# Editing a minibinder against a Hymenobacter Roadblock/LC7 protein

The binder covers a surface of a Roadblock/LC7 domain-containing protein from Hymenobacter, made up of one face of a helix, the edge of a β-sheet and nearby loops. The helix displays tryptophan and histidine, the sheet edge offers hydrophobic side chains and backbone hydrogen bonding, and the loops carry arginines.

Target sequence: MSAATSQPEKVIQLIKAELPGLRVVAAIDVASGKCLASYCRPRAPAAEWVAEHHATTVRQQQLALQAWPGRPEQLTDMLIPMRRHLHLLRVARKGEWFVYLAVKADELSLALAREVLRMAMKRAGC

The starting minibinder has 67 residues and three helices: DNEPFVIEWFEAKTKEQQAMAVALYEWVVNELQDKERKYPLSEPQLEYVQDYVDTLDILLEVVRKNS

Computed backbone of the complex, before any changes:
């Protein structure tokens, strides 16, 4: 008999299974910046520490898109390739939380990392 | 359904997307440097901040060359 697994926990477990070299993954509440679930390597910065600025950037972009003239758009992905790491996030369907992850840039292409994240969230129903 | 919107840094195709990326990175760098001024950061946190700073410098050079 098992405890119910939340969507955030399920997404993280699916991503960990697909990306064994994963450095950080976190499900983050957009409004509060709190981690709903996370995993990080022992020598990675704590997920809670990075979550604050990622949540703020997501909030700022959601507000900017709401104010944009024309048809409504919804932020789905933010792709942040860095010199040594790929950082990316994907917003859950209702826009209330997102999943952020980081991997080394030489281990995975941006397109494949994005597809792994998309599929994990789809499989978790979010 | 709303149209999906993707922000992609380094591969941004329009000046609007580039401006958005610069603003995001500048804001994050400023926030992280504010934290660094208030308290010492651990080695992993310093490496994280430096990766952002280095990446922003590259982006600004690209934008400068394209202006």
């Amino acid at each position: 008999m098992s405890a119910a697994t939340s969507q955030p926990e399920k997404v993280i477990q699916l991503i960990k299974a697909e990306l064994p070299g994963l450095r950080v993954v976190a499900a983050i509440d957009v409004a509060s910046g709190k981690c709903l679930a996370s995993y990080c390597r022992p020598r990675a910065p704590a997920a809670e520490w990075v979550a604050e600025h990622h949540a703020t950037t997501v909030r700022q972009q959601q507000l900017a898109l709401q104010a944009w003239p024309g048809r409504p758009e919804q932020l789905t992905d933010m792709l942040i390739p860095m010199r040594r790491h790929l950082h990316l996030l994907r917003v859950a369907r209702k826009g209330e939380w997102f999943v952020y992850l980081a991997v080394k840039a030489d281990e995975l292409s941006l397109a494949l990392a994005r597809e792994v994240l998309r599929m994990a969230m789809k499989r978790a129903g979010c | 359904d709303n149209e999906p919107f993707v922000i992609e840094w380094f591969e941004a195709k329009t000046k609007e997307q580039q401006a958005m990326a610069v603003a995001l990175y500048e804001w994050v760098v400023n926030e992280l440097q504010d934290k660094e001024r208030k308290y010492p950061l651990s080695e992993p946190q310093l490496e994280y901040v430096q990766d952002y700073v280095d990446t922003l410098d590259i982006l600004l050079e690209v934008v400068r060359k394209n202006s």

Each design makes one edit to the template, the best binder so far, and is compared with it. All structures, and every gain, loss or tie in binding, are computational estimates rather than measurements.

## Design 1: I7L

Binder I7, in helix 1, packs against target Q61, L75 and M78, and its backbone hydrogen-bonds to that of D77 and L79. The I7L variant shows better predicted binding and becomes the template.

L7 has no lasting contact with the target, so its own packing cannot explain the gain. Helix 1 apparently settles differently, with binder V6 and W9 also losing most of their hold on the sheet edge. Leucine favors a helix more than β-branched isoleucine does, which may contribute.

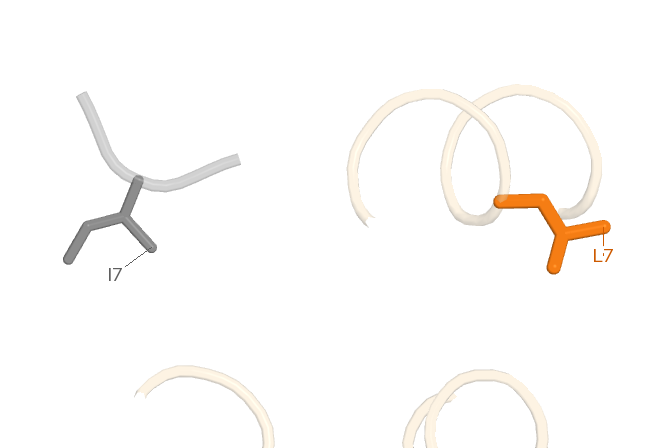
I7L, with the old binder laid onto the new pose and no target residue near enough to draw; close-ups show the old side chain in gray, the new one in orange and target residues in blue. The close-ups each come from a single predicted structure, whose polar contacts are dashed; some don't hold up in repeat predictions, and the text doesn't count them.

## Design 2: V6W

In the new template, V6 of helix 1 makes no consistent target contact. V6W, when compared with the template, produces equivalent predicted binding and is not kept.

The tryptophan reaches target P81 and M82 and hydrogen-bonds to the M82 backbone, while binder W27 loses its packing against target T57. These changes may cancel out.

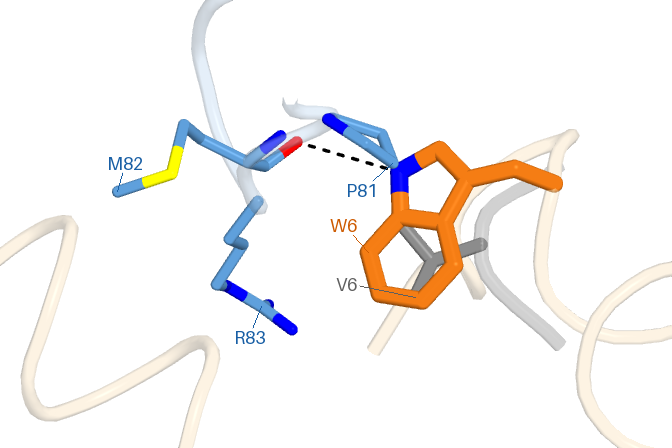
V6W beside target P81, M82 and R83.

## Design 3: E31R

Binder E31, in helix 2, has no regular partner on the target. The E31R change seems to hurt predicted binding badly.

The variant cannot be placed on the target with confidence. The contacts do not explain this, though reversing a charge could disturb the binder's own helix or its attraction to an arginine-bearing surface.

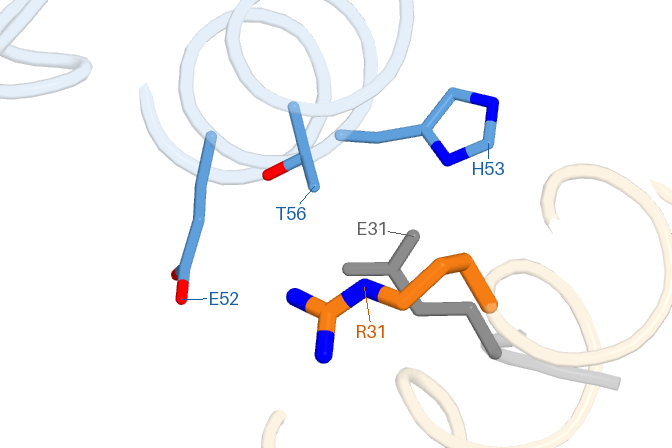
E31R with target E52, H53 and T56.

## Design 4: E47Q

E47, in binder helix 3, only grazes target R43. Against the target, E47Q is predicted to be a large regression from the template.

No reliable binding arrangement emerges. Glutamine keeps roughly the shape of glutamate but lacks its charge, suggesting that an acid near the target's arginines matters even without close contact.

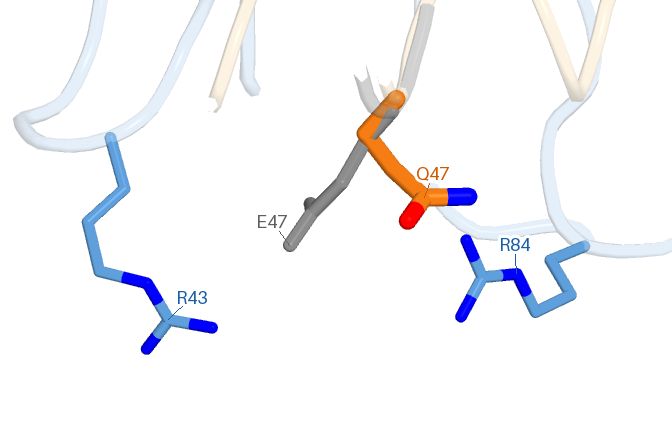
E47Q with target R43 and R84.

## Design 5: D51W

Binder D51, in helix 3, packs against target M82 and R84 and forms a salt bridge with R84. It also hydrogen-bonds to the backbone of R83, R84 and H85 and to the H85 side chain. When D51W is introduced into the template, predicted binding is greatly weakened.

The model is left unsure where the binder sits. A small carboxylate is well suited to accepting hydrogen bonds from a loop's backbone, and a bulky, neutral indole probably cannot take over that role.

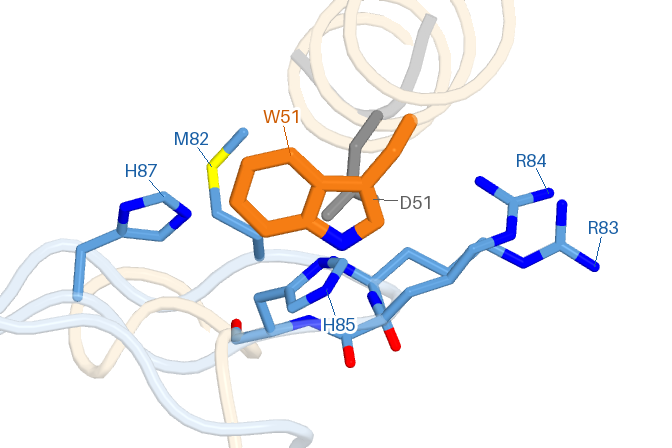
D51W laid onto the earlier design's pose, with target M82, R83, R84, H85 and H87.

## Design 6: T55Y

One helical turn along, binder T55 rests on target M82 and hydrogen-bonds to the R83 backbone. The T55Y variant shows much poorer predicted binding.

Its placement is uncertain. Tyrosine also has a hydroxyl, but holds it much farther from the helix, so it likely crowds the loop and misses the backbone that threonine reaches.

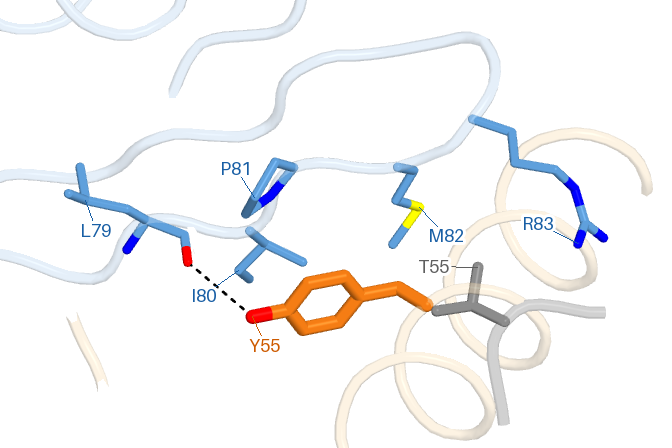
T55Y with target L79, I80, P81, M82 and R83.

## Design 7: D51Y

This edit puts tyrosine in place of the binder aspartate that engages target M82 through H85. D51Y, when compared with the template, produces far looser predicted binding.

No dependable complex is found. Tyrosine can hydrogen-bond, but, like tryptophan, it is large and uncharged, and presumably cannot reproduce the compact network around aspartate.

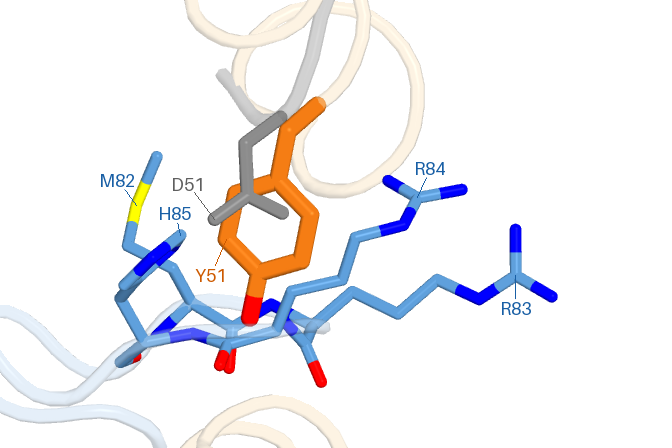
D51Y laid onto the earlier design's pose, with target M82, R83, R84 and H85.

## Design 8: V49M

Binder V49, in helix 3, just brushes the target's W49. The V49M change seems, in the prediction, to hurt a great deal.

The binder no longer has a well-defined position on the target. So light a contact does not account for this; the longer methionine may upset packing among the binder's own helices.

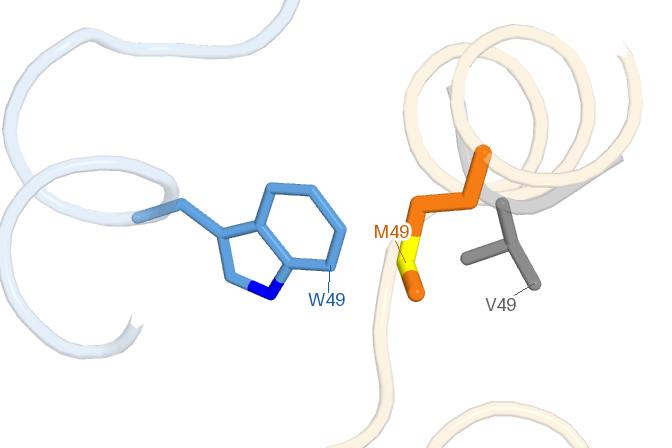
Binder V49M laid onto the earlier design's pose, beside target W49.

## Design 9: W9V

W9, in binder helix 1, makes only glancing contact with target L79. W9V is computed to be a major step back from the template.

V9 packs on target I80 and forms a backbone hydrogen bond with L79, and binder M20 picks up target W68. However, binder Y25 loses its hydrogen bond to the P81 backbone, and D51 loses both its bond to the R83 backbone and its packing on R84. Removing the large ring seems to shift the binder at the expense of its grip on this loop.

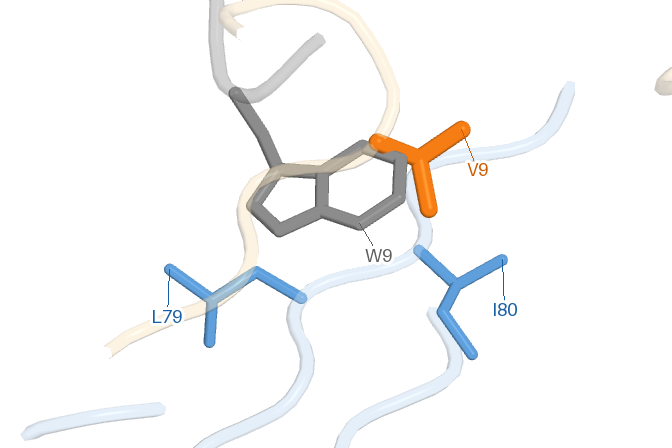
W9V with target L79 and I80, the old binder laid onto the new pose.

## Design 10: D51L

Leucine now replaces binder D51, the salt-bridge partner of target R84. When D51L is introduced into the template, binding is expected to weaken sharply.

No trustworthy arrangement results. Leucine is much nearer to aspartate in size and shape than the aromatics are, so bulk alone is an unlikely explanation. All three substitutions remove the carboxylate, which is probably what this loop needs.

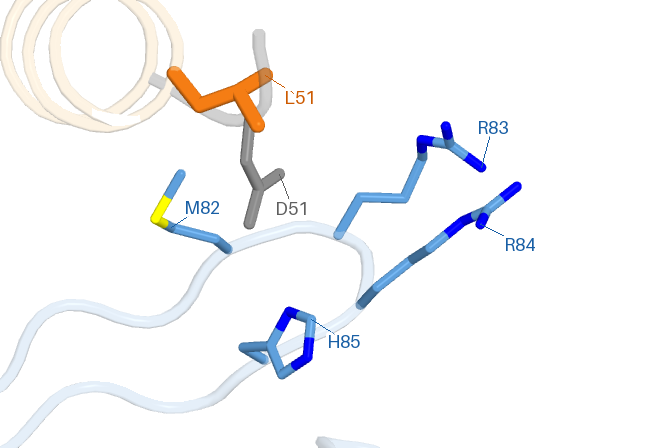
D51L with target M82, R83, R84 and H85.

## Design 11: V28L

Binder V28, in helix 2, packs against H53 on the target helix. The V28L variant shows far poorer modelled binding.

It cannot be docked convincingly. Leucine is only one carbon larger but reaches farther and branches differently, which suggests a close fit against H53 with little room to spare.

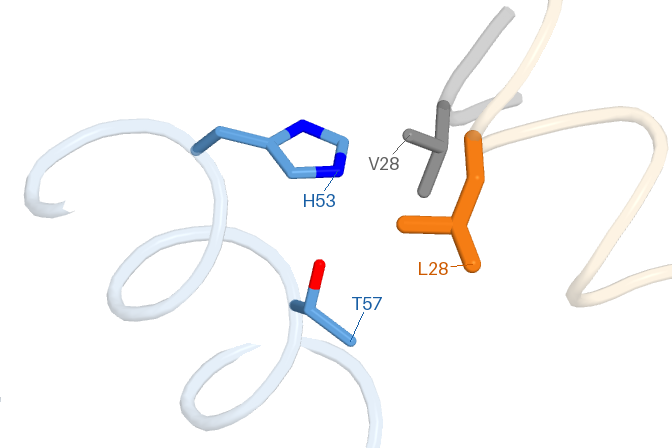
V28L with target H53 and T57.

## Design 12: L32E

On the next turn of helix 2, binder L32 lies against target W49 and H53. L32E, when compared with the template, produces much looser predicted binding.

The complex is too uncertain to read contacts from. Glutamate would probably pay for shedding water against these rings while providing less nonpolar surface than leucine.

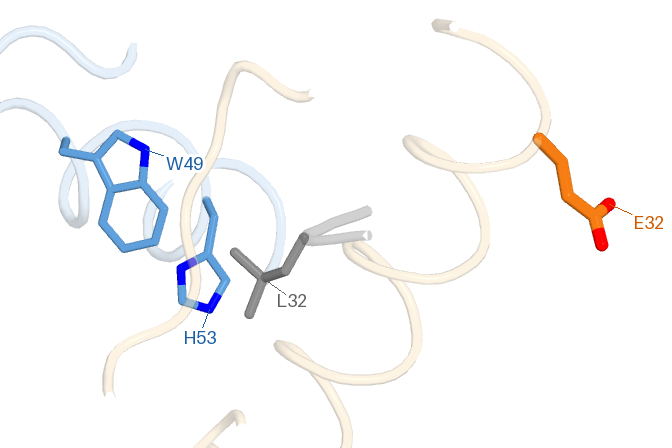
L32E laid onto the earlier design's pose, with target W49 and H53.

## Design 13: L32F

Here the same binder leucine, packed on target W49 and H53, becomes phenylalanine. The L32F change seems to hurt severely in the model.

F32 still touches both residues, but binder W27 loses contact with target T57. The larger, flatter side chain may nudge helix 2 out of position. Taken with L32E, this suggests that the site needs both nonpolar character and a shape like leucine's.

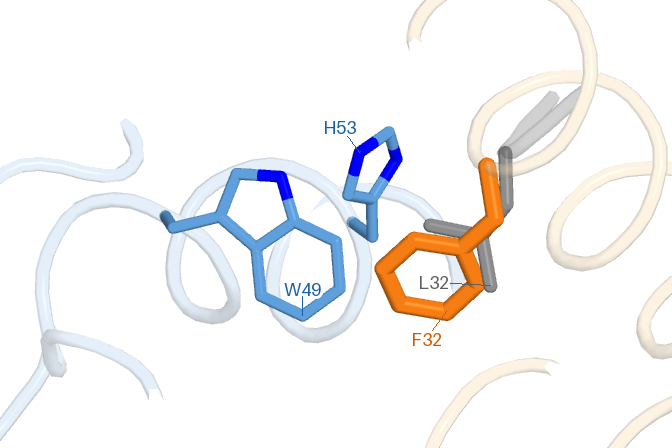
L32F with target W49 and H53.

## Design 14: Y48E

Binder Y48, in helix 3, packs among target P45, W49, V50, H53 and H87 and hydrogen-bonds to H53 and H54. Y48E is predicted to be an improvement on the template and is carried forward alongside I7L.

Of those contacts, E48 keeps only the packing on W49, while binder Y52 gains contact with target H87. The smaller side chain may let helix 3 settle more comfortably, and its charge may suit the surrounding histidines and arginines. A residue with many contacts can still be worth editing.

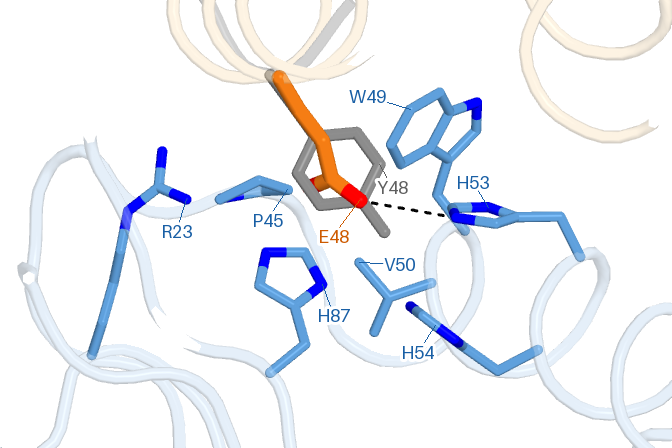
Y48E with target R23, P45, W49, V50, H53, H54 and H87.

## Design 15: L32E

In the template that now carries E48, binder L32 still packs on target W49 and H53. When L32E is introduced here, predicted binding is drastically weakened.

As before, the binder has no clear placement. The change at position 48 evidently does little to make this ring-lined patch more welcoming to a charge.

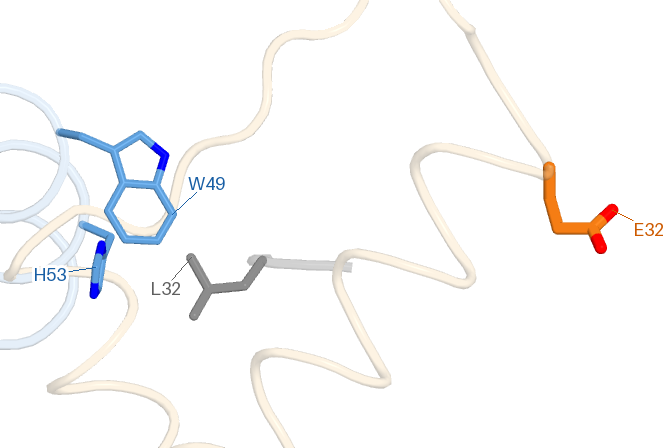
L32E laid onto the pose of the earlier design, with target W49 and H53.

## Design 16: E43N

Binder E43, at the start of helix 3, forms a salt bridge with the target's R43. The E43N variant shows much poorer predicted binding.

No well-supported complex emerges. Asparagine is shorter and neutral, so it cannot keep the salt bridge. As with E47Q, losing an acid from this end of the helix appears costly.

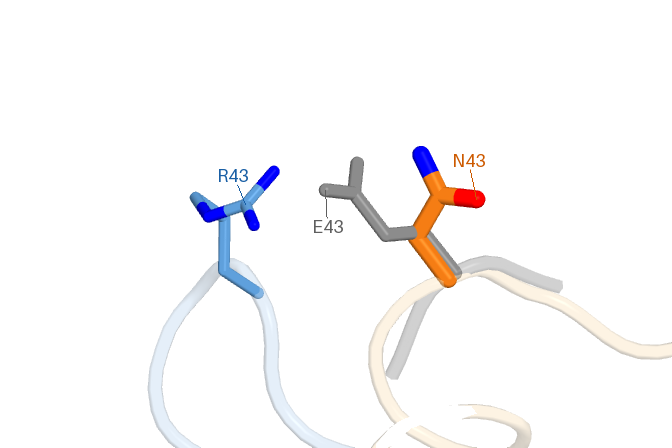
Binder E43N laid onto the earlier design's pose, beside target R43.

## Design 17: W27R

W27, in binder helix 2, lies across target T56, T57 and Q60. W27R, when compared with the template, produces tighter predicted binding and joins I7L and Y48E in the new template.

R27 keeps the packing on both threonines and adds hydrogen bonds to T57, Q60 and the H53 backbone. Arginine likely suits this polar stretch because its aliphatic stem can pack while its guanidinium tip donates to nearby oxygens.

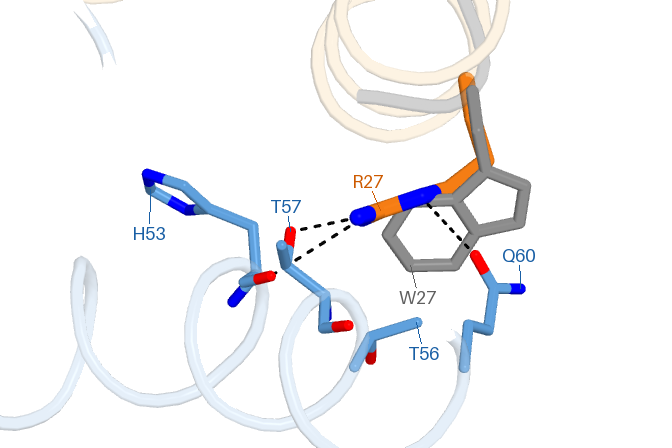
W27R with target H53, T56, T57 and Q60.

## Design 18: K35Q

Binder K35, in helix 2, forms a salt bridge with target E52. The K35Q change seems to do essentially nothing to predicted binding, so the template stays.

Q35 hydrogen-bonds to target W49 instead, and binder E43 loses its salt bridge with target R43. The new bond may offset the losses. The tie also cautions against blaming the E43N result wholly on that bridge.

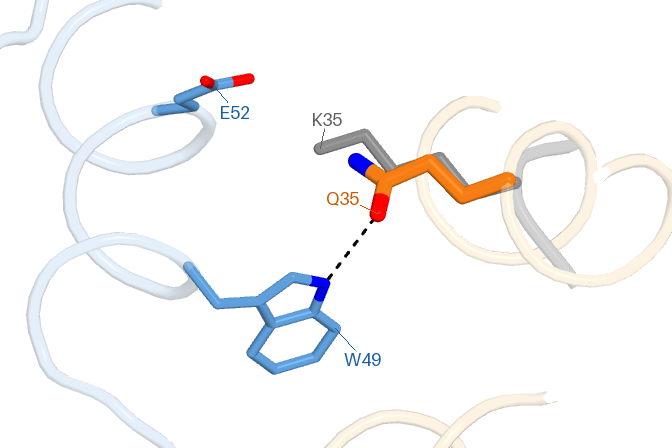
K35Q with target W49 and E52.

## Design 19: Y39L

Y39, in the loop between binder helices 2 and 3, only skims target W49. Y39L brings no real predicted change from the template and is not adopted.

L39 makes no persistent target contact. The tyrosine probably contributes little to the interface, leaving little to lose.

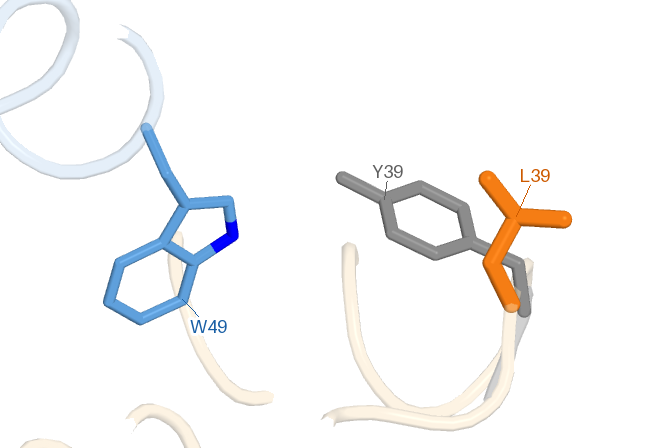
Y39L near target W49.

## The final design

The best design overall combines I7L, W27R and Y48E: DNEPFVLEWFEAKTKEQQAMAVALYERVVNELQDKERKYPLSEPQLEEVQDYVDTLDILLEVVRKNS

It is predicted to bind far better than the starting design, with a confidently modelled interface. In this complex, binder F5, V6 and W9 gather around target P81, E48 hydrogen-bonds to target H53, and D1 and D54 form salt bridges with target R83.

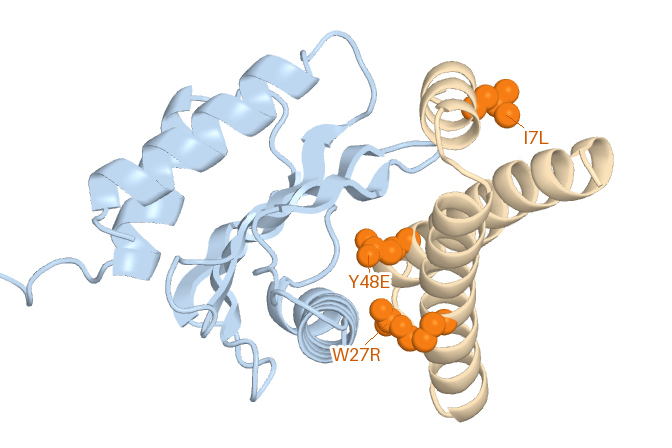
The whole final complex, with the target in pale blue, the binder in pale orange and the side chains that differ from the start as orange spheres.

## What this target wants from a binder

At the target's M82–H85 segment, the predictions favor aspartate at binder position 51 and a small hydroxyl-bearing threonine at 55. They also favor acids along helix 3, at 43, 47 and 48, on the side facing the target's arginines and histidines.

Along the target helix, they favor closely fitting aliphatic residues, valine at binder position 28 and leucine at 32, against W49 and H53. Position 27 does better with arginine than tryptophan, probably because it can both pack and hydrogen-bond around target T56, T57 and Q60. In helix 1, leucine is preferred at 7 and tryptophan at 9, possibly for their effect on how the binder sits. Positions 6, 35 and 39 tolerate the edits tried.

The predictions argue against removing the acids at 43, 47 or 51, enlarging the side chains at 28, 32, 49 or 55, placing an acid at 32, and reversing the charge at 31. Even a residue with little direct contact may be hard to replace.